# A nanobody against a DUF1249 protein, one mutation step at a time

The starting design is a 120-residue nanobody, and the modelling cannot say with confidence how it sits on its target, a DUF1249 domain-containing protein from Gammaproteobacteria. Every structure and binding outcome here is computed, with nothing measured at the bench.

Target sequence: MLGSGYRLWHGEAPRSFAGLMAVYESNYRRLLVLAPGLDTLEAAVSRVPGCLDLHLRVLERHRYTTLLHLTYYFDEPGGGLRADPDLTIRVYHDARQAEAVACTRPQRGGGEGCTLAGRWRMNRFLEKWLAYCLAQGHGFPPAARPRRARLAAADPAVP

Starting nanobody: EVQLAESGGGLVEPGGSLRLSCAASGRTGGILNMGWGRQAPGKQRELVATIMGNGKTNYVDSVKGRFTISRDNAKNTVYLQMNSLKPEDTAVYYCNAEVPGRGYDFYDSWGQGTQVTVSS

The predicted pose of the binder on its target:
Amino acid sequence: MLGSGYRLWHGEAPRSFAGLMAVYESNYRRLLVLAPGLDTLEAAVSRVPGCLDLHLRVLERHRYTTLLHLTYYFDEPGGGLRADPDLTIRVYHDARQAEAVACTRPQRGGGEGCTLAGRWRMNRFLEKWLAYCLAQGHGFPPAARPRRARLAAADPAVP
Amino acid sequence: EVQLAESGGGLVEPGGSLRLSCAASGRTGGILNMGWGRQAPGKQRELVATIMGNGKTNYVDSVKGRFTISRDNAKNTVYLQMNSLKPEDTAVYYCNAEVPGRGYDFYDSWGQGTQVTVSS
């Protein structure tokens, strides 16, 4: 809950196609701040003291698009890991858009994720989630760089 | 899944101080944000202070400069130091934790509350 009725206002935000594209553009900008070296990453973990570890893994890389996975992991009873929120994100580099992919199982009838409302909900969640990650100080610099950027990902005011 | 236990409420004279504590237990690994809300008699619950895991804080204007939120991440405990208390601060104070949820949303977990009464 974000206080002051943010949730109610958010529920009345436009569910138009143009509004969804604006969310995709906002998500692209935030994702590039989070992962400025996305073009060379394969897998990385962002660790900020006092915050959940944020995991990024590139699933597919094509000339003009990148598909990646972003999540936290939690231990499961009985072993193994549960990924949550477990988002797959498609980045359209030429369009400068990033979408949380809501319609990933068309052979199962697609479900809510293939509707405008479902795409809207998932991508507004991604927008809020990326904002939290950035406010916490998460970041994924290029994978080959053990550096002061990694020290900056740890809050300098926190030991 | 997340349980929140508040303590530290009580009766205090105007101008006095109290320190509230909230210990989180259960599946605390998913907590993204913690804070305090309050509900005065006959009024809606309002969020008054929040703190992220990295120590970043927010306050509503009515408590800025008087209240301080802090967090001990090792203990999953959040504190609210309330100074210069006014009768208008009289309320039940609730601890809050924001966690990720299914269905592409965040959910709040709230404690049972602790009464703070500011009166002569």

Residues are numbered straight along each chain, without an antibody numbering scheme. Each step mutates the working design, the best nanobody so far, and is judged against it.

## The CDR1 and CDR3 loops

Step 1 changes glycine 29 to leucine in CDR1 and tyrosine 104 to glutamine in CDR3. The thing to know about this pair is that it weakens the predicted interaction with the target. One mutation adds bulk at a flexible spot and the other trades an aromatic ring for a polar amide. Neither design settles into a reliable pose, so I can't blame either mutation in particular. Both are dropped.

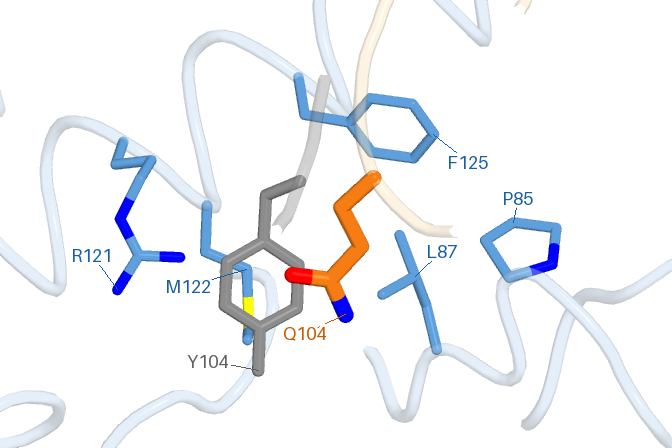
Tyrosine 104 to glutamine, with the old side chain in gray, the new one in orange, and the target's Pro85, Leu87, Arg121, Met122 and Phe125 in blue. Only one of the repeated predictions is pictured each time, with dashes for its possible hydrogen bonds; the text goes by what most predictions agree on, which may be fewer bonds.

Step 2 takes glycine 30 to aspartate in CDR1 and glycine 103 to isoleucine in CDR3. I'd call the combination a loser for predicted binding. Replacing glycines restricts the shapes a loop can take, and these replacements also add a negative charge and a branched side chain. With the placement still uncertain, there are no contacts to explain the result, and the starting design stays.

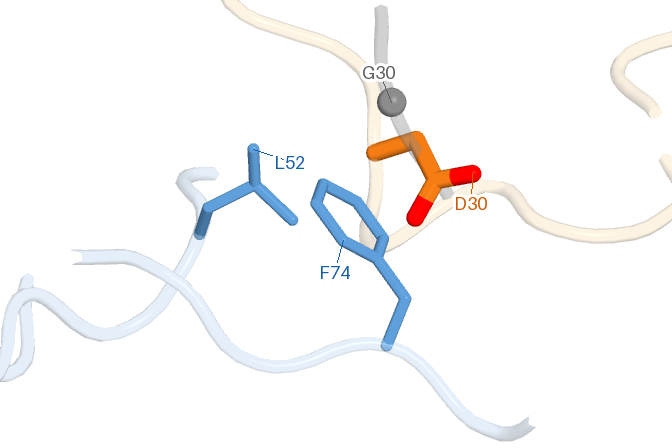
Glycine 30 to aspartate, with the target's Leu52 and Phe74.

Step 3 changes proline 100 to methionine in CDR3. Between the working design and this variant, the better predicted binder is the variant, by a long way. The nanobody now has a well-defined pose, with Met100 lying against the target's Tyr72, Phe74, Asp84, Pro85 and Phe125. That patch is rich in aromatic rings, and a long, flexible, nonpolar side chain can plausibly mould to it where proline cannot reach. Freeing the backbone from the proline ring may help too. Met100 is carried forward.

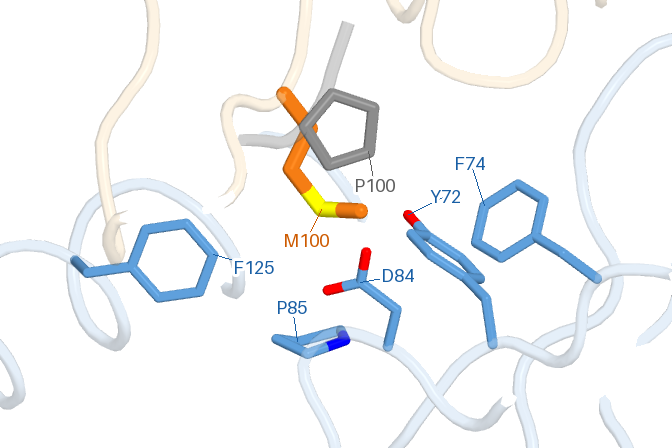
Proline 100 to methionine, with the target's Tyr72, Phe74, Asp84, Pro85 and Phe125.

## Along CDR1

Step 4 changes leucine 32 to lysine. The variant's affinity is estimated to be far lower than that of the working design. Leu32 rests against the target's Tyr72 and Tyr132, with a backbone hydrogen bond to Tyr132, whereas the lysine variant has no dependable pose at all. I infer that a charge is costly in this aromatic setting, where it would have to give up water. Leucine stays.

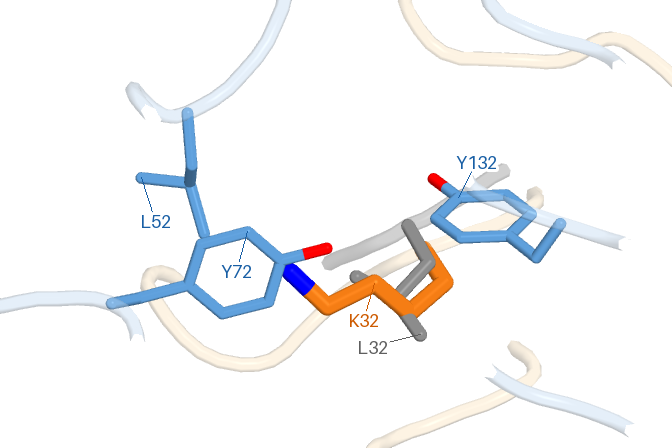
Leucine 32 to lysine, with the target's Leu52, Tyr72 and Tyr132.

In step 5, with glycine 30 changed to arginine, the nanobody is predicted to bind more tightly. Gly30 only grazes the target's Phe74. Arg30 lies along that ring and forms salt bridges with the target's Glu76 and Asp84, which seems to outweigh having the target's positive Arg82 nearby. Arginine suits such a spot, with a hydrocarbon stem for the ring and a charged tip for the acids.

Other contacts shift too: the nanobody's Leu32 picks up the target's Leu52 and its Arg102 pairs with the target's Glu76, while its Tyr104 leaves the target's Leu87. Arg30 joins Met100 in the working design.

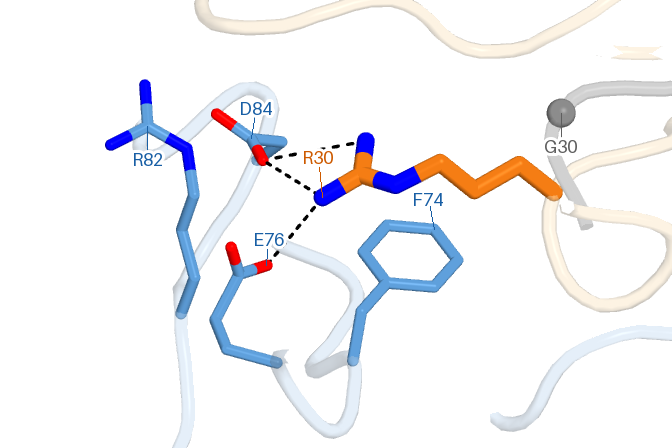
Glycine 30 to arginine, with the target's Phe74, Glu76, Arg82 and Asp84.

Step 6 changes glycine 29 to serine. If this is built into the nanobody, the target should find it an essentially unchanged partner, by prediction. Glycine and serine both just brush the target's Leu52 and Phe74, so the small hydroxyl side chain apparently has little to do. A new contact between the nanobody's framework Leu47 and the target's Met1 brings no evident benefit. Gly29 is kept.

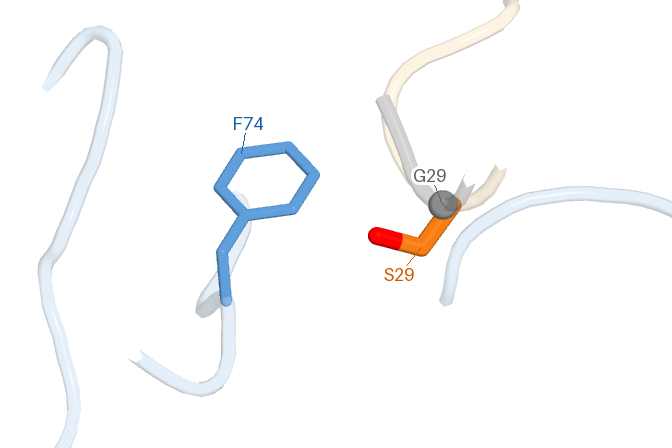
Glycine 29 to serine, with the target's Phe74.

## The flanks of CDR3 and the CDR2 loop

Step 7 shortens glutamate 98 to aspartate in CDR3. The thing to know here is that the modelled interaction gets weaker. Glu98 lightly touches the target's Tyr132, while Asp98 instead skims the target's Gly3 and Arg7. The charge is the same, so reach may be what matters. Elsewhere, the nanobody's Gly103 loses a backbone hydrogen bond to the target's Asp84, though its Tyr104 gains packing. These mixed changes explain the result only in part. Glu98 stays.

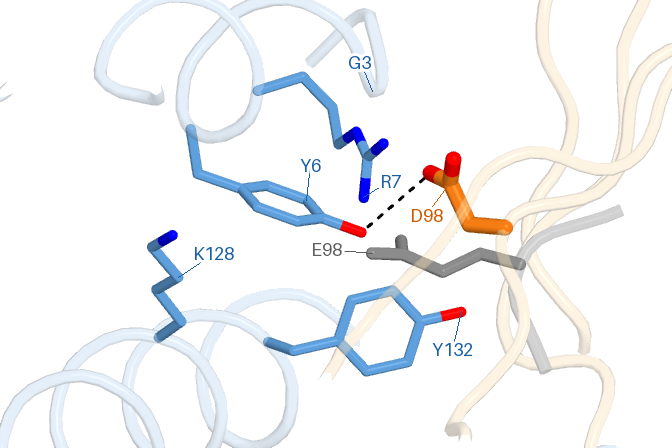
Glutamate 98 to aspartate, with the target's Gly3, Tyr6, Arg7, Lys128 and Tyr132.

Step 8 changes asparagine 54 to glycine in CDR2. I'd call this a heavy loser for predicted binding. Asn54 packs against the target's Gln136, at the end of a helix, and hydrogen-bonds to its backbone. Glycine has no side chain to do either, and makes only glancing contact with the target's Val48, Pro49, Cys51 and Gln136. The nanobody's Leu32 and Asn33 also lose their backbone hydrogen bonds to the target's Tyr132, so Asn54 may help hold the neighbouring loop in place. It is retained.

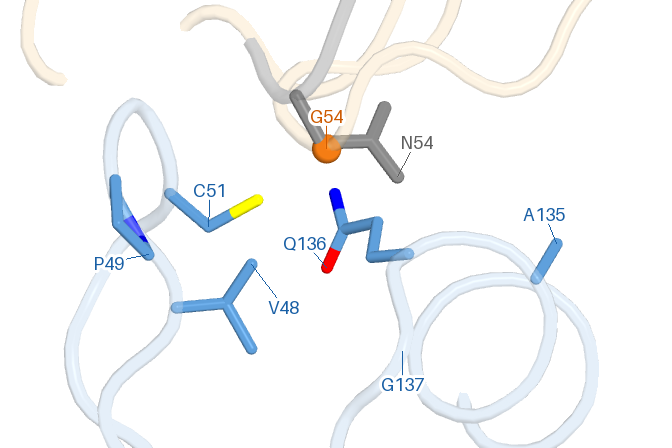
Asparagine 54 to glycine, with the target's Val48, Pro49, Cys51, Ala135, Gln136 and Gly137.

Step 9 changes aspartate 105 to tyrosine in CDR3. Of the two, the working design and the variant, neither is the better predicted binder. Asp105 forms a salt bridge with the target's Arg7, and Tyr105 gives that up for faint contact with the target's Arg121 and Phe125. Next door, the nanobody's Tyr104 gains the target's Pro85 and Leu87, while its Leu32 loses some packing. Either these changes cancel or the salt bridge is worth little. The working design keeps Asp105.

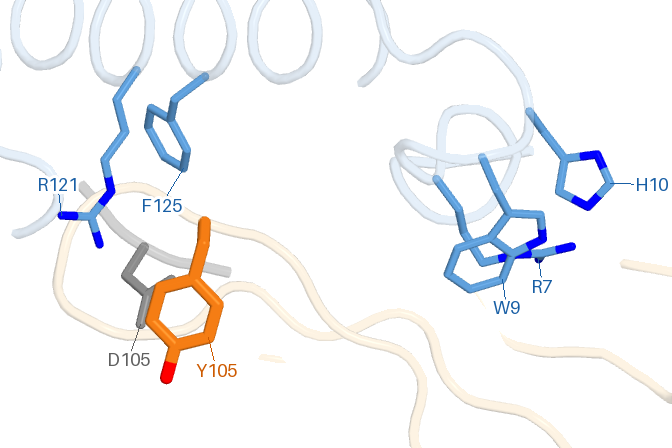
Aspartate 105 to tyrosine, with the target's Arg7, Trp9, His10, Arg121 and Phe125.

## Facing the target's Tyr132 and Gln136

Step 10 changes leucine 32 to aspartate. The estimated affinity falls far below that of the working design. Leu32 sits against the target's Leu52, Tyr72 and Tyr132, and with aspartate there the nanobody can no longer be placed reliably. Charges of both signs have now done badly, which suggests the site wants a nonpolar side chain. The mutation is discarded.

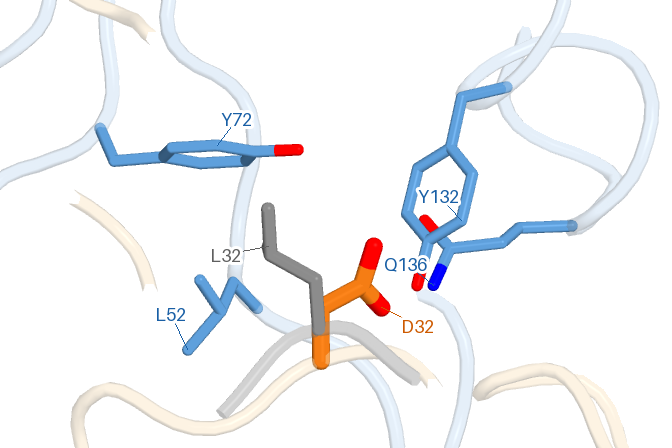
Leucine 32 to aspartate, with the variant laid onto the earlier design's pose beside the target's Leu52, Tyr72, Tyr132 and Gln136.

Step 11 combines leucine 32 to lysine with aspartate 105 to tyrosine. With both, the nanobody appears in the model to bind less tightly. This time a pose survives. Lys32 hydrogen-bonds to the target's Tyr72 and lies against Tyr132, but lacks leucine's packing on Leu52 and Tyr72 and its backbone bond to Tyr132. Tyr105 trades the salt bridge with the target's Arg7 for contact with the target's Tyr6.

Since Tyr105 alone is neutral, lysine is the likely cost, and its hydrogen bond apparently doesn't repay the lost packing. The milder drop than in step 4 can't be assigned to Tyr105, because Arg30 is now present too. Neither mutation is kept.

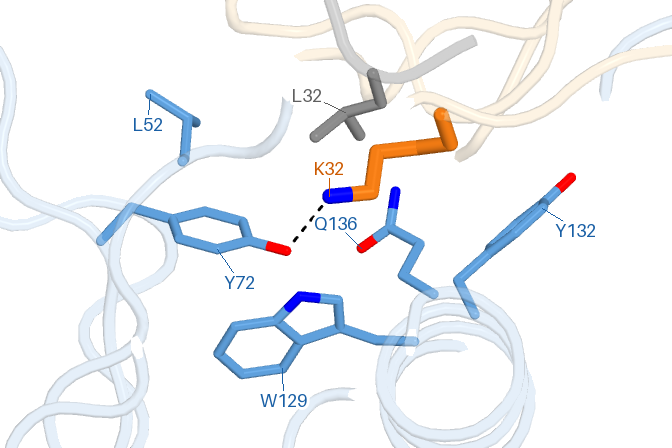
Leucine 32 to lysine, with the target's Leu52, Tyr72, Trp129, Tyr132 and Gln136.

Step 12 changes asparagine 54 to valine. Build this in, and the target is expected to find the nanobody a much looser partner. Val54 still packs against the target's Gln136, but cannot hydrogen-bond to its backbone. The nanobody's Leu32 also slips off the target's Leu52 and Tyr72. Glycine and valine differ greatly in bulk yet both lack the amide, so I read its hydrogen bond as the important feature. Asn54 stays.

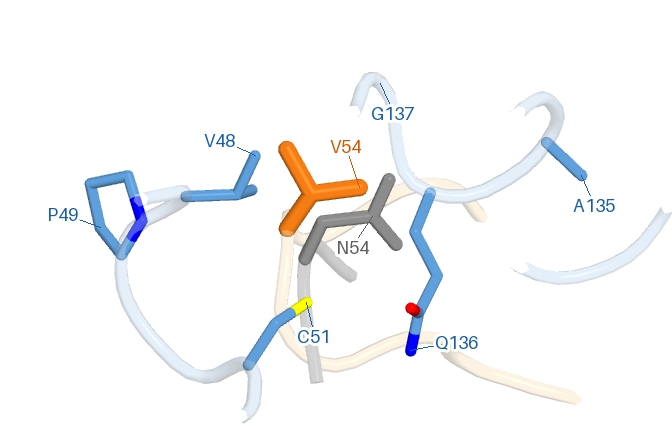
Asparagine 54 to valine, with the target's Val48, Pro49, Cys51, Ala135, Gln136 and Gly137.

Step 13 pairs leucine 32 to methionine with aspartate 105 to tyrosine. The thing to know about this pair is that it strengthens the predicted interaction. Met32 keeps the packing on the target's Tyr72 and Tyr132, lets go of Leu52, and moves its backbone hydrogen bond from Tyr132 to Gln136. Tyr105 loses the salt bridge to the target's Arg7 and only skims Phe125. The nanobody's Glu98 now packs on and hydrogen-bonds to the target's Tyr132, while its Asn33 leaves that residue.

The variant in step 9 differs from this one only at position 32, so methionine earns the credit, at least alongside Tyr105. It is nonpolar like leucine but unbranched, and may fit the tyrosines more easily. Both mutations enter the working design.

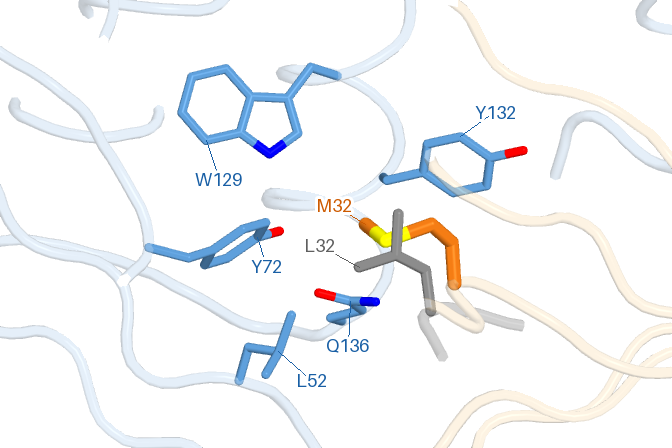
Leucine 32 to methionine, with the target's Leu52, Tyr72, Trp129, Tyr132 and Gln136.

## CDR3 and the target's Phe125

Step 14 changes methionine 100 to leucine and tyrosine 105 to glycine. I'd call this pair a loser for modelled binding. Leu100 keeps the target's Tyr72, Phe74 and Phe125 but no longer packs on Asp84 and Pro85. Position 105 is at the fringe of the target's Phe125 with either residue. I suspect leucine's shorter reach, although glycine could also loosen the loop, and nothing separates the two effects. Both mutations are dropped.

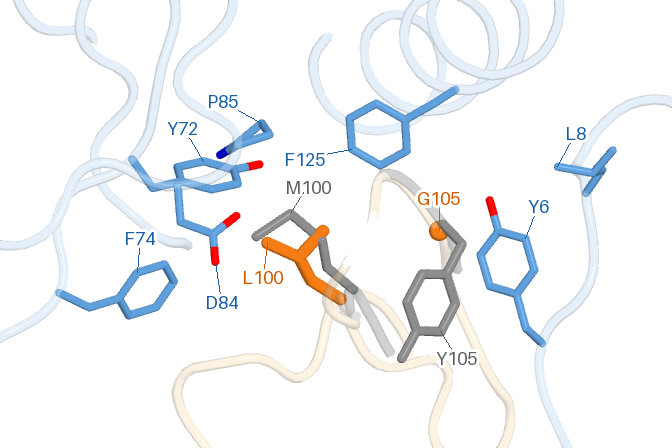
Methionine 100 to leucine and tyrosine 105 to glycine, with the target's Tyr6, Leu8, Tyr72, Phe74, Asp84, Pro85 and Phe125.

Step 15 changes tyrosine 104 to threonine. Between the working design and this variant, the better predicted binder is the working design. Tyr104 spans the target's Pro85, Leu87, Met122 and Phe125, while Thr104 retains only Met122 and Phe125. The small side chain seems unable to cover this broad nonpolar patch. That fits the loss with glutamine in step 1, though a second mutation clouds that case. Tyr104 stays.

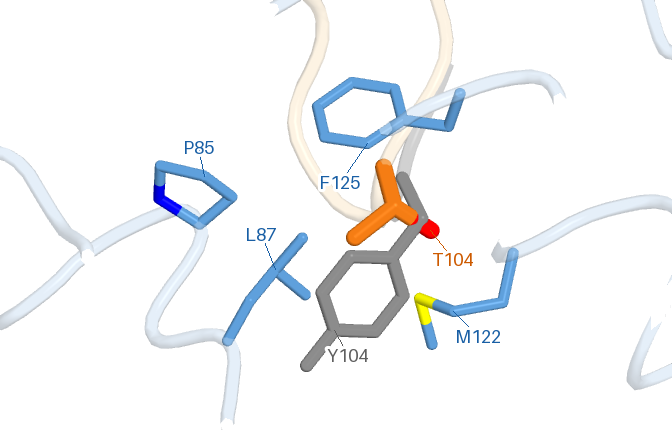
Tyrosine 104 to threonine, with the target's Pro85, Leu87, Met122 and Phe125.

## The whole interface

The best design overall comes from step 13 and differs from the start by Arg30, Met32, Met100 and Tyr105. It has a confident pose and is predicted to bind far better than the starting nanobody.

Final nanobody: EVQLAESGGGLVEPGGSLRLSCAASGRTGRIMNMGWGRQAPGKQRELVATIMGNGKTNYVDSVKGRFTISRDNAKNTVYLQMNSLKPEDTAVYYCNAEVMGRGYYFYDSWGQGTQVTVSS

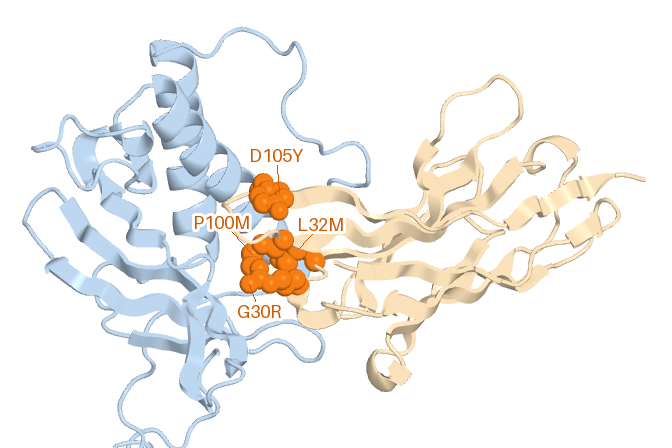
The final complex, with the target in pale blue, the nanobody in pale orange and the side chains that differ from the start as orange spheres.

The predictions favor a binder that covers the target's aromatic surface with large nonpolar side chains. Methionine at 100 spreads across the target's Tyr72, Phe74 and Phe125, methionine at 32 meets Tyr72 and Tyr132, and a tyrosine ring at 104 bridges from Pro85 and Leu87 to Met122 and Phe125. The nanobody's Met52 and Phe106 also pack against the target around Tyr132, though neither is tested by mutation.

Around that core, the predictions favor polar groups with the right reach: asparagine at 54 for the backbone of the target's Gln136, glutamate at 98 for its Tyr132, and arginine at 30 for its Phe74 and Asp84. Serine at 29 and tyrosine at 105 make little difference on their own. The things to avoid, by these predictions, are a charge at 32, proline at 100, loss of the amide at 54, and shorter side chains at 98 and 104.